# Reading a nanobody interface with elongation factor 1-beta

Our target is elongation factor 1-beta from *Halobacterium salinarum*, a nucleotide exchange factor in protein synthesis.

Here is the target sequence: MSKVAAVLKVMPDSPDIDLDGLEADLSESLPDGAEINGTDTEEVAFGLTALLTTVIVPDDSGGTEAVEDAFGAVDDVESVSVEEVGRL

And here is our starting nanobody: EVQLVESGGGLVKPGGSLRLSCAASGFTYRILGMAWFRQAPGKEREFVSAIFANGSTKYVDSVKGRFTISRDNAKNSLYLQMNSLRAEDTAVYYCAALLLIEDTGREEVYWGQGTLVTVSS

The two are predicted to dock like this:
């Protein structure tokens, strides 16, 4: 089974964001065939906390770009960056 | 290269006002947040105020209602309006920026060299 796993770092646009709510919005934004396999948080600076999301996508869907675009369009998201990518 | 340059510090009497400025310049980056910190002699550097990408702000309790942080996105400049100054506000004030460096995709905190504010009779 060919799948790609990626850890995406999602930076909110302020420290006051409800991170559980943001995670739910990210989950709702997922394109078909993609899923979130886990989440974690990382304190960055000035009280900002990043969400680290592990996403799994089918290998034939063009990698993680669709997820990155979907996450970037979610309200309260300032940036999305790829921390790790690997095949499963 | 990224540079943060503070200005506007000086000597002021208690009850007075000062306006600090911080000009940011450099290569391609996105500003995730900007902040003012201060360090009084013999003390650790402490957070004063921050402003974030959505325009929201934070203040340490001791300056709330007296200090106002603001930003001019067109000039990449950060300001701190300081009113009702007290002797306890005497410190070196530092501008700081949390940047996403587009070339590397990494977040980095950059610091200015500081500007001295002295509140004294």
């Amino acid at each position: 089974m060919s799948k790609v796993a990626a850890v995406l770092k999602v930076m909110p646009d302020s420290p006051d964001i409800d991170l559980d709510g943001l995670e739910a919005d990210l989950s709702e934004s997922l394109p078909d065939g993609a899923e979130i396999n886990g989440t974690d948080t990382e304190e960055v600076a000035f009280g900002l906390t990043a969400l680290l999301t592990t996403v799994i996508v089918p290998d034939d869907s063009g990698g993680t770009e669709a997820v990155e675009d979907a996450f970037g369009a979610v309200d309260d998201v300032e940036s999305v960056s790829v921390e790790e990518v690997g095949r499963l | 290269e990224v540079q943060l340059v503070e200005s506007g510090g000086g000597l002021v009497k208690p009850g007075g006002s000062l306006r600090l400025s911080c000009a940011a310049s450099g290569f391609t980056y996105r500003i995730l947040g900007m902040a003012w910190f201060r360090q009084a002699p013999g003390k650790e550097r402490e957070f004063v105020s921050a402003i974030f990408a959505n325009g929201s702000t934070k203040y340490v309790d001791s300056v709330k209602g007296r200090f106002t942080i603001s930003r001019d996105n067109a000039k990449n400049s950060l300001y701190l309006q300081m009113n009702s100054l007290r002797a306890e506000d005497t410190a070196v004030y530092y501008c700081a920026a949390l940047l996403l460096i587009e070339d590397t995709g990494r977040e980095e905190v950059y610091w200015g060299q500081g500007t001295l504010v002295t509140v004294s009779s």

We number each chain sequentially, without an antibody scheme. The site combines the target's strand residues K9, M11, V44, A45, L48, E78, S79 and S81 with its loop residues D13, S14, P15, D16 and F46.

At the outset, the binder's A35, F37, A96, L98 and V109 gather around target F46. CDR1 reaches target M11 and E78, while CDR2 follows the loop from D13 to D16.

Each step makes substitutions in the template, our best design so far. All structures here are computed, as is every verdict on binding; nothing is measured.

## 1. L32W+A35L+N54V

We begin with L32W+A35L+N54V, which is predicted to bind far more weakly. In the template, L32 touches target M11, A35 meets target F46, and N54 shares a backbone hydrogen bond with target D13. The variant cannot be placed reliably, so crowding by the larger CDR1 residues is only a possibility.

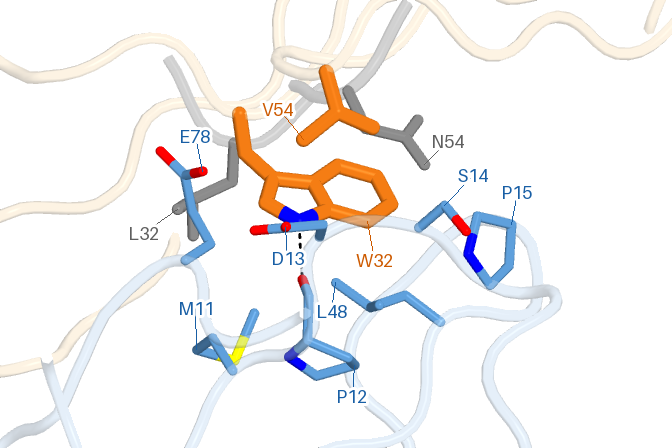
L32W and N54V near target M11 and D13, with old side chains gray, new ones orange and target residues blue. Each close-up shows one of several predicted models, with close polar atoms joined by dashes; only those that persist from model to model count as bonds in the text.

## 2. R30I+L98N+E107I

R30I+L98N+E107I scores far below the template. The binder loses its salt bridges from R30 to target E78 and from E107 to target K9, and I107 contacts target M11 as L32 leaves it. N98 hydrogen-bonds to the backbone of target A45 but gives up V44. We cannot separate these effects.

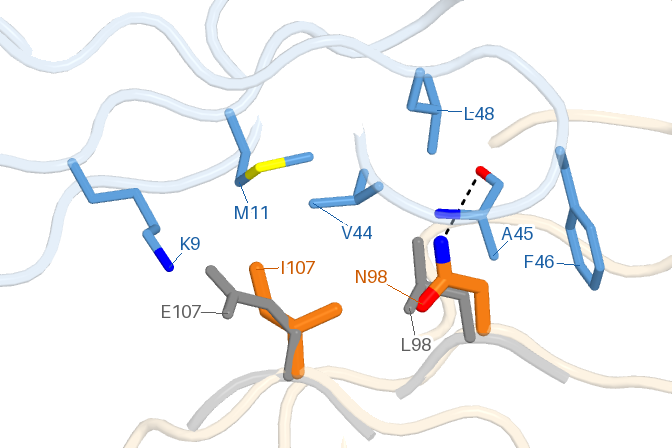
L98N and E107I beside target K9, M11, V44, A45 and F46.

## 3. A35Y+N54R+A97M

With A35Y+N54R+A97M, the modelled interaction gets much weaker. Binder A35 lies against target F46, A97 grazes it, and N54 meets target D13. Two bulky replacements for alanine may leave the target's ring too little room, but we have no trustworthy structure to check.

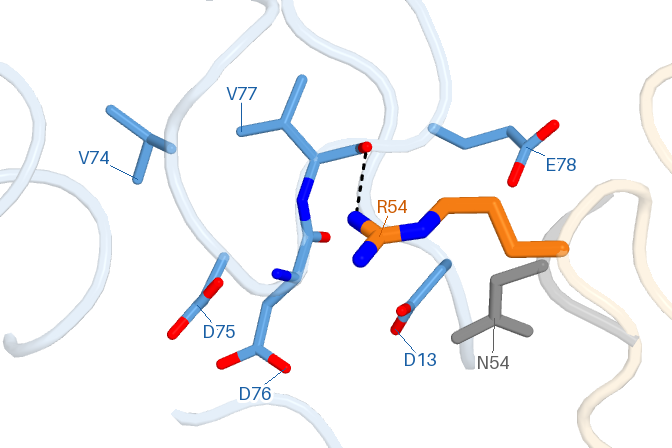
N54R near target D13, D75, D76 and E78, with the old binder laid onto the new pose.

## 4. R30Y

R30Y, in CDR1, is predicted to bind more weakly. Arginine offers target E78 both a salt bridge and a hydrogen bond to its backbone, whereas tyrosine finds no lasting contact. Elsewhere, binder N54 loses its backbone bond to target D13, and E107 shifts toward target M11. The acidic E78 seems to suit a positive partner.

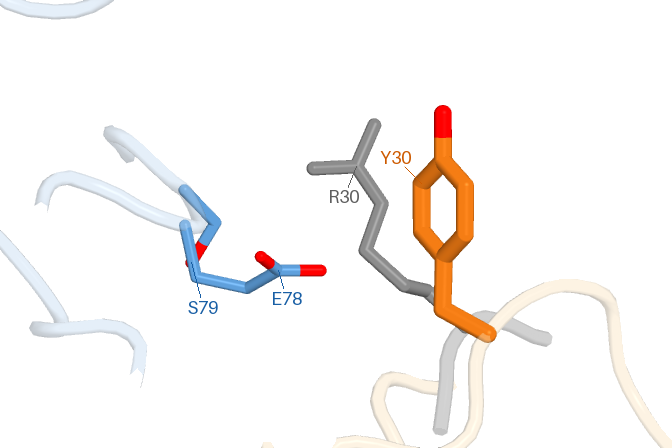
R30Y beside target E78 and S79.

## 5. M34I+N54Y+L98W

The calculation strongly disfavors M34I+N54Y+L98W. In the template, M34 only brushes target F46, N54 meets target D13, and L98 lies across target V44, A45 and F46. Tryptophan may be too large there, although the variant's placement is too uncertain to tell.

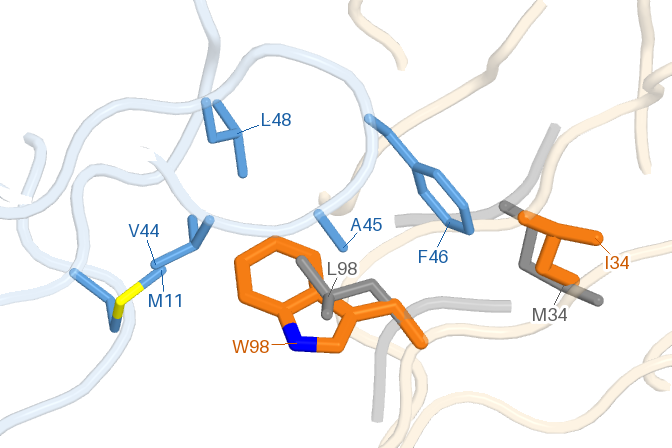
L98W and M34I near target V44, A45 and F46.

## 6. G33A+L98D+E107I

G33A+L98D+E107I is predicted to bind much more weakly. Binder A33 gains contact with target F46 and I107 with M11, but D98 loses target V44. Putting a charge against this nonpolar patch is plausibly costly. Binder R30 also loses its hydrogen bond to target E78, and K58 its salt bridge to target D16.

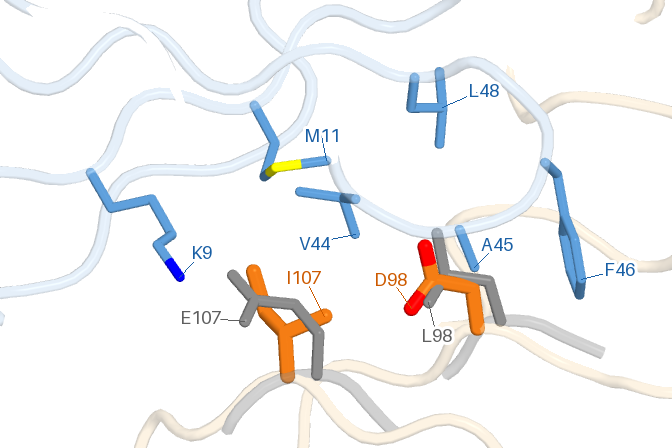
L98D and E107I beside target K9, M11, V44 and F46.

## 7. E107I

E107I alone is predicted to bind more tightly, and it becomes our template. This CDR3 glutamate touches target V44 and pairs with K9, but also sits near the target's negative E83. Isoleucine rests against target M11 instead. We can infer that nonpolar contact and relief from repulsion outweigh the salt bridge. Notice that this points to the accompanying substitutions as the trouble in steps 2 and 6.

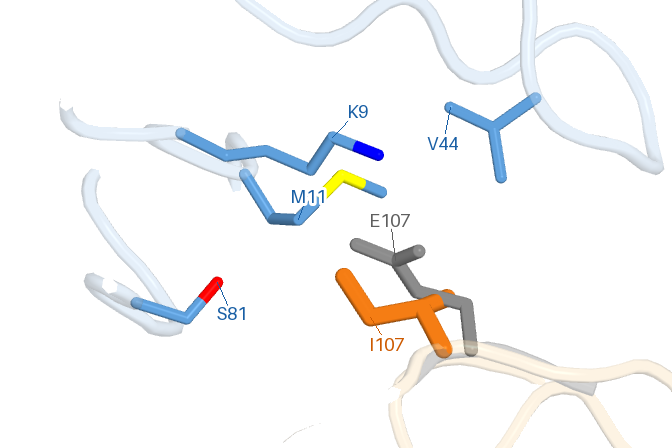
E107I among target K9, M11, V44 and S81.

## 8. R30I+F52Y+L98A

R30I+F52Y+L98A scores below the new template. Binder Y52 keeps the ring's contacts and adds a hydrogen bond to the backbone of target F46. However, I30 cannot form a salt bridge with target E78, and the short A98 no longer reaches target V44 or A45. Those losses probably dominate.

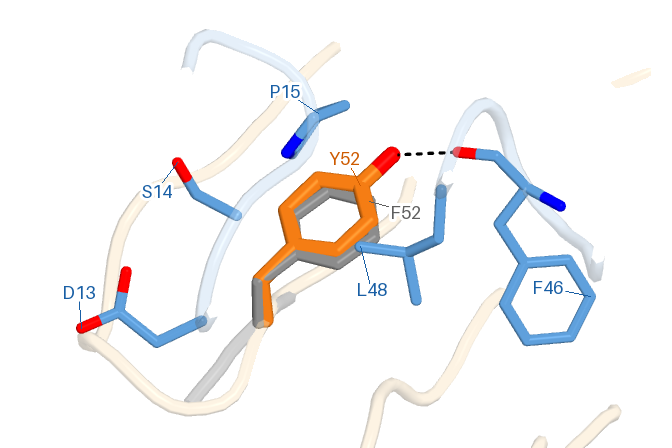
F52Y beside target S14, P15, F46 and L48.

## 9. L32Y+F52I+A96Y

The modelled interaction weakens greatly with L32Y+F52I+A96Y. Large rings replace binder L32, next to target M11, and A96, next to target F46, while position 52 loses its ring. No dependable arrangement emerges, so the cause stays open.

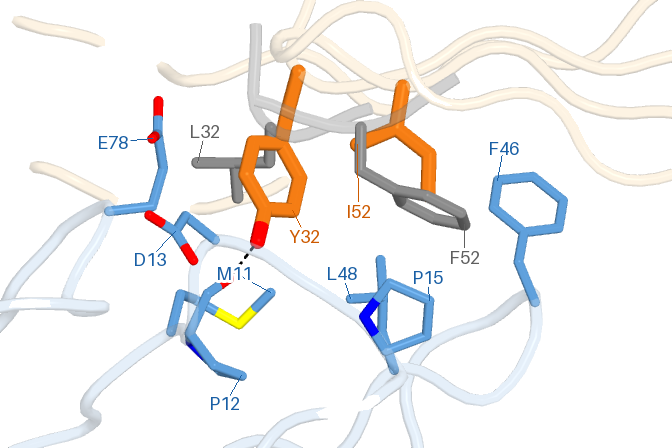
L32Y and F52I near target M11, P15, F46 and L48.

## 10. S56H

S56H, in CDR2, is heavily disfavored by the calculation. Serine hardly reaches target S14, while histidine contacts it and hydrogen-bonds to target D16. But binder L32 leaves target M11, and A53 loses the backbone bond it makes to target D13 in this template. The local gain may come at the expense of the wider fit.

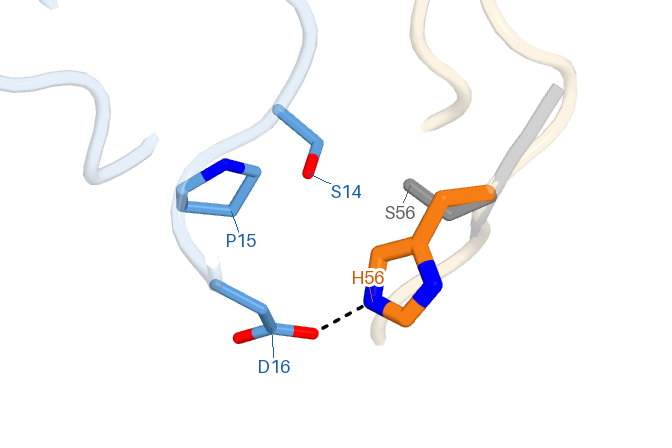
S56H beside target S14, P15 and D16.

## 11. K58W

K58W scores far below the template. This CDR2 lysine touches target P15 and forms a salt bridge with D16. Tryptophan touches both but has no charge, and binder R30 also loses its bridge to target E78. A new hydrogen bond from N54 to target D13 apparently cannot compensate.

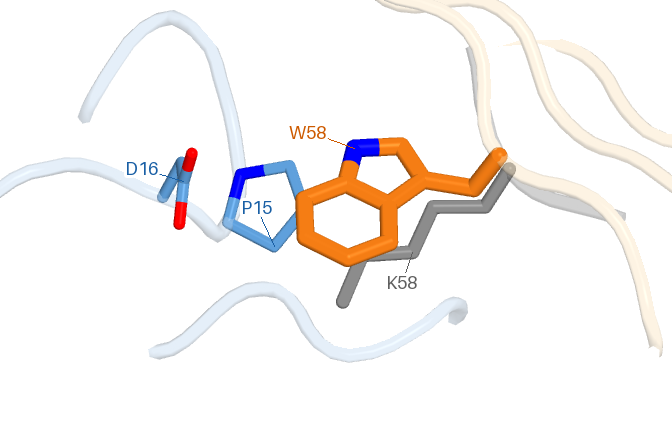
K58W beside target P15 and D16.

## 12. G33A+K58Y+I101D

For G33A+K58Y+I101D, predicted binding is weaker. Binder A33 meets target F46, and position 101 has no stable contact before or after. Y58 replaces the salt bridge to target D16 with a hydrogen bond, while binder L32 and A53 let go of target M11 and D13. As in step 11, losing the positive charge may matter.

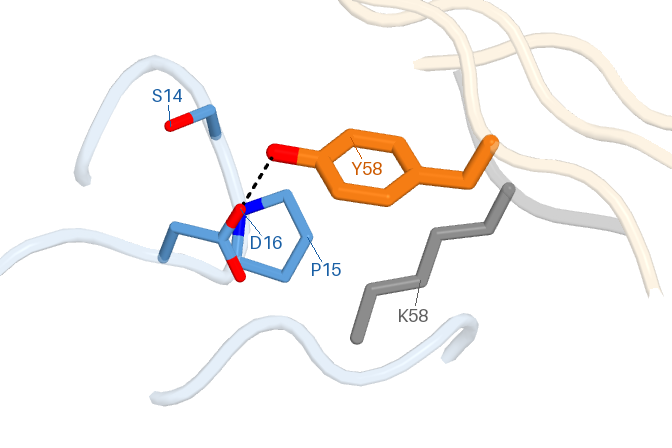
K58Y near target S14, P15 and D16.

## 13. G33A+A53G+E108G

With G33A+A53G+E108G, the modelled interaction gets stronger, and we carry all three forward. A33 adds a methyl group against target F46, which glycine scarcely reaches. G53 sheds its packing against target D13 and E78 but keeps the backbone bond to D13. Neither residue at 108 makes a lasting contact. A snugger fit around F46 is plausible, but no substitution is isolated here.

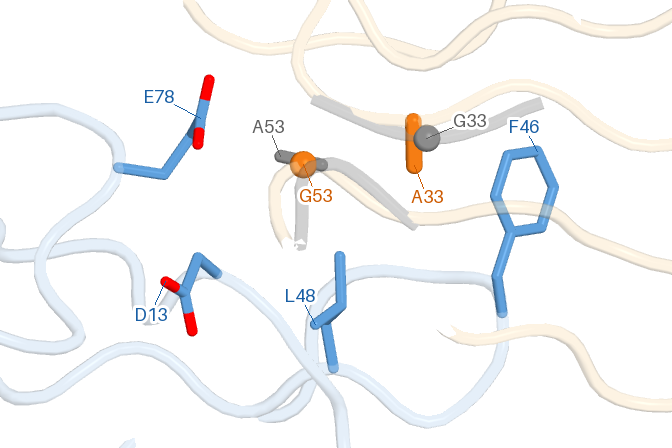
A53G and G33A near target D13, F46, L48 and E78.

## 14. F52V

F52V is predicted to bind far more weakly. The CDR2 phenylalanine spans target S14, P15, F46 and L48, linking two loops of the site. Valine is probably too short for that, though the variant yields no reliable complex to inspect.

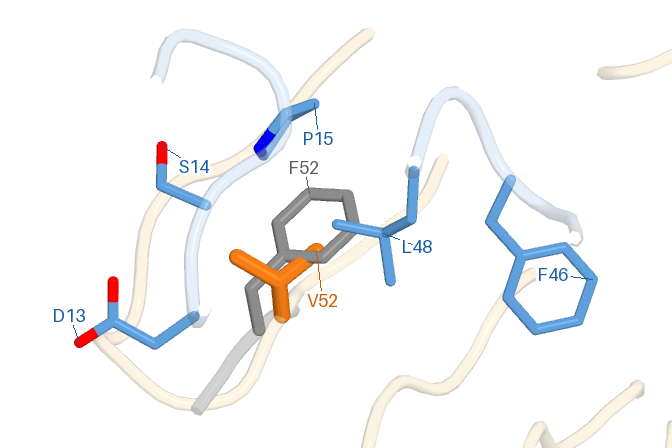
F52V near target S14, P15, F46 and L48.

## 15. F52Y

F52Y scores about level with the template, which we keep. Tyrosine preserves the ring's contacts and hydrogen-bonds to the backbone of target F46. Meanwhile, binder L32 loses target M11 and L98 loses target A45, so gains and losses may cancel.

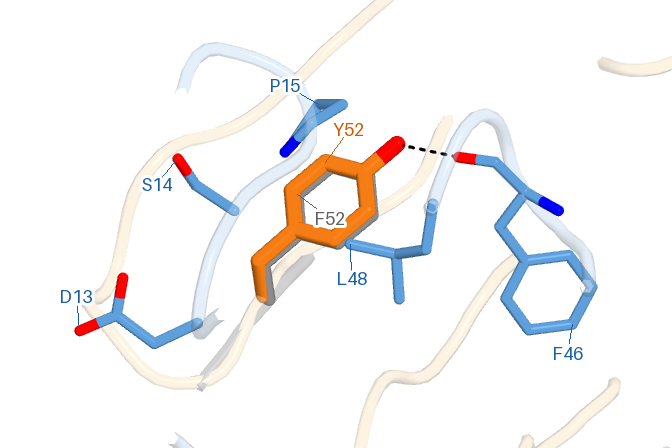
F52Y among target S14, P15, F46 and L48.

## 16. Y29F+F52Y+E102L

The calculation slightly favors Y29F+F52Y+E102L, making it the template. Binder Y52 trades packing against target F46 for a hydrogen bond to its backbone, and still touches S14, P15 and L48. Positions 29 and 102 have no persistent target contact before or after. Since F52Y alone is about neutral, the contacts do not explain this small gain.

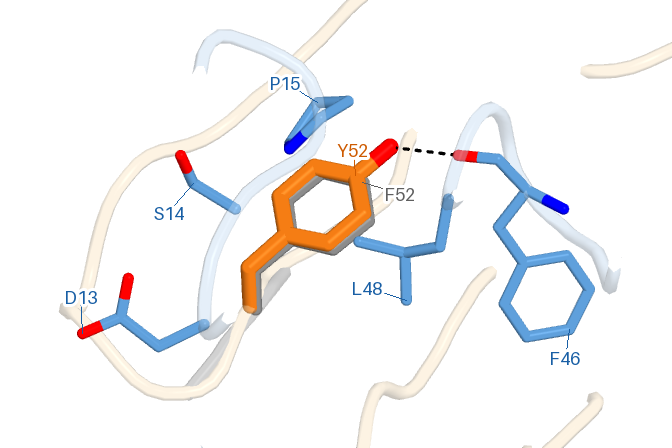
F52Y with target D13, S14, P15, F46 and L48.

## What this target wants

Our best design carries Y29F+G33A+F52Y+A53G+E102L+E107I+E108G. It scores far above the start, and its interface is predicted with confidence.

Here is its sequence: EVQLVESGGGLVKPGGSLRLSCAASGFTFRILAMAWFRQAPGKEREFVSAIYGNGSTKYVDSVKGRFTISRDNAKNSLYLQMNSLRAEDTAVYYCAALLLILDTGRIGVYWGQGTLVTVSS

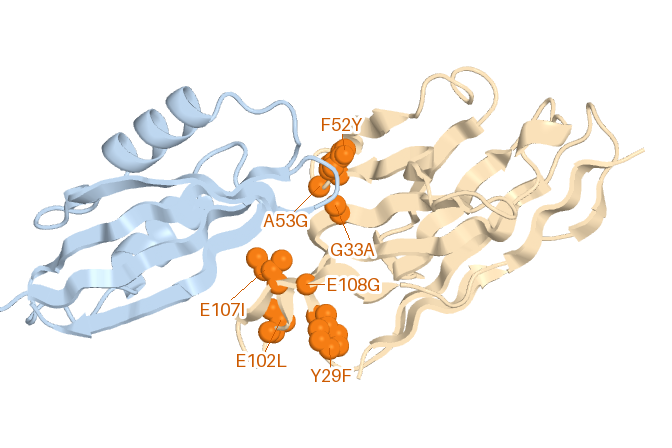
The final complex, with the target pale blue, the binder pale orange and side chains that differ from the start as orange spheres.

So what should we take away? The predictions favor a nonpolar pocket around target F46, with small binder alanines at 33, 35 and 96 alongside F37, L98 and V109. They favor an aromatic ring at 52, either phenylalanine or tyrosine, and aliphatic L32 and I107 against target M11. Around that core, they favor positive R30 and K58 facing target E78 and D16, with the binder's backbone at 53 and 54 bonding to target D13.

They disfavor replacing either positive residue with an aromatic one, shrinking 52, or putting histidine at 56. Bulk at 32, 35 or 96 and replacements for N54 or L98 also look risky, although that evidence comes only from combined substitutions.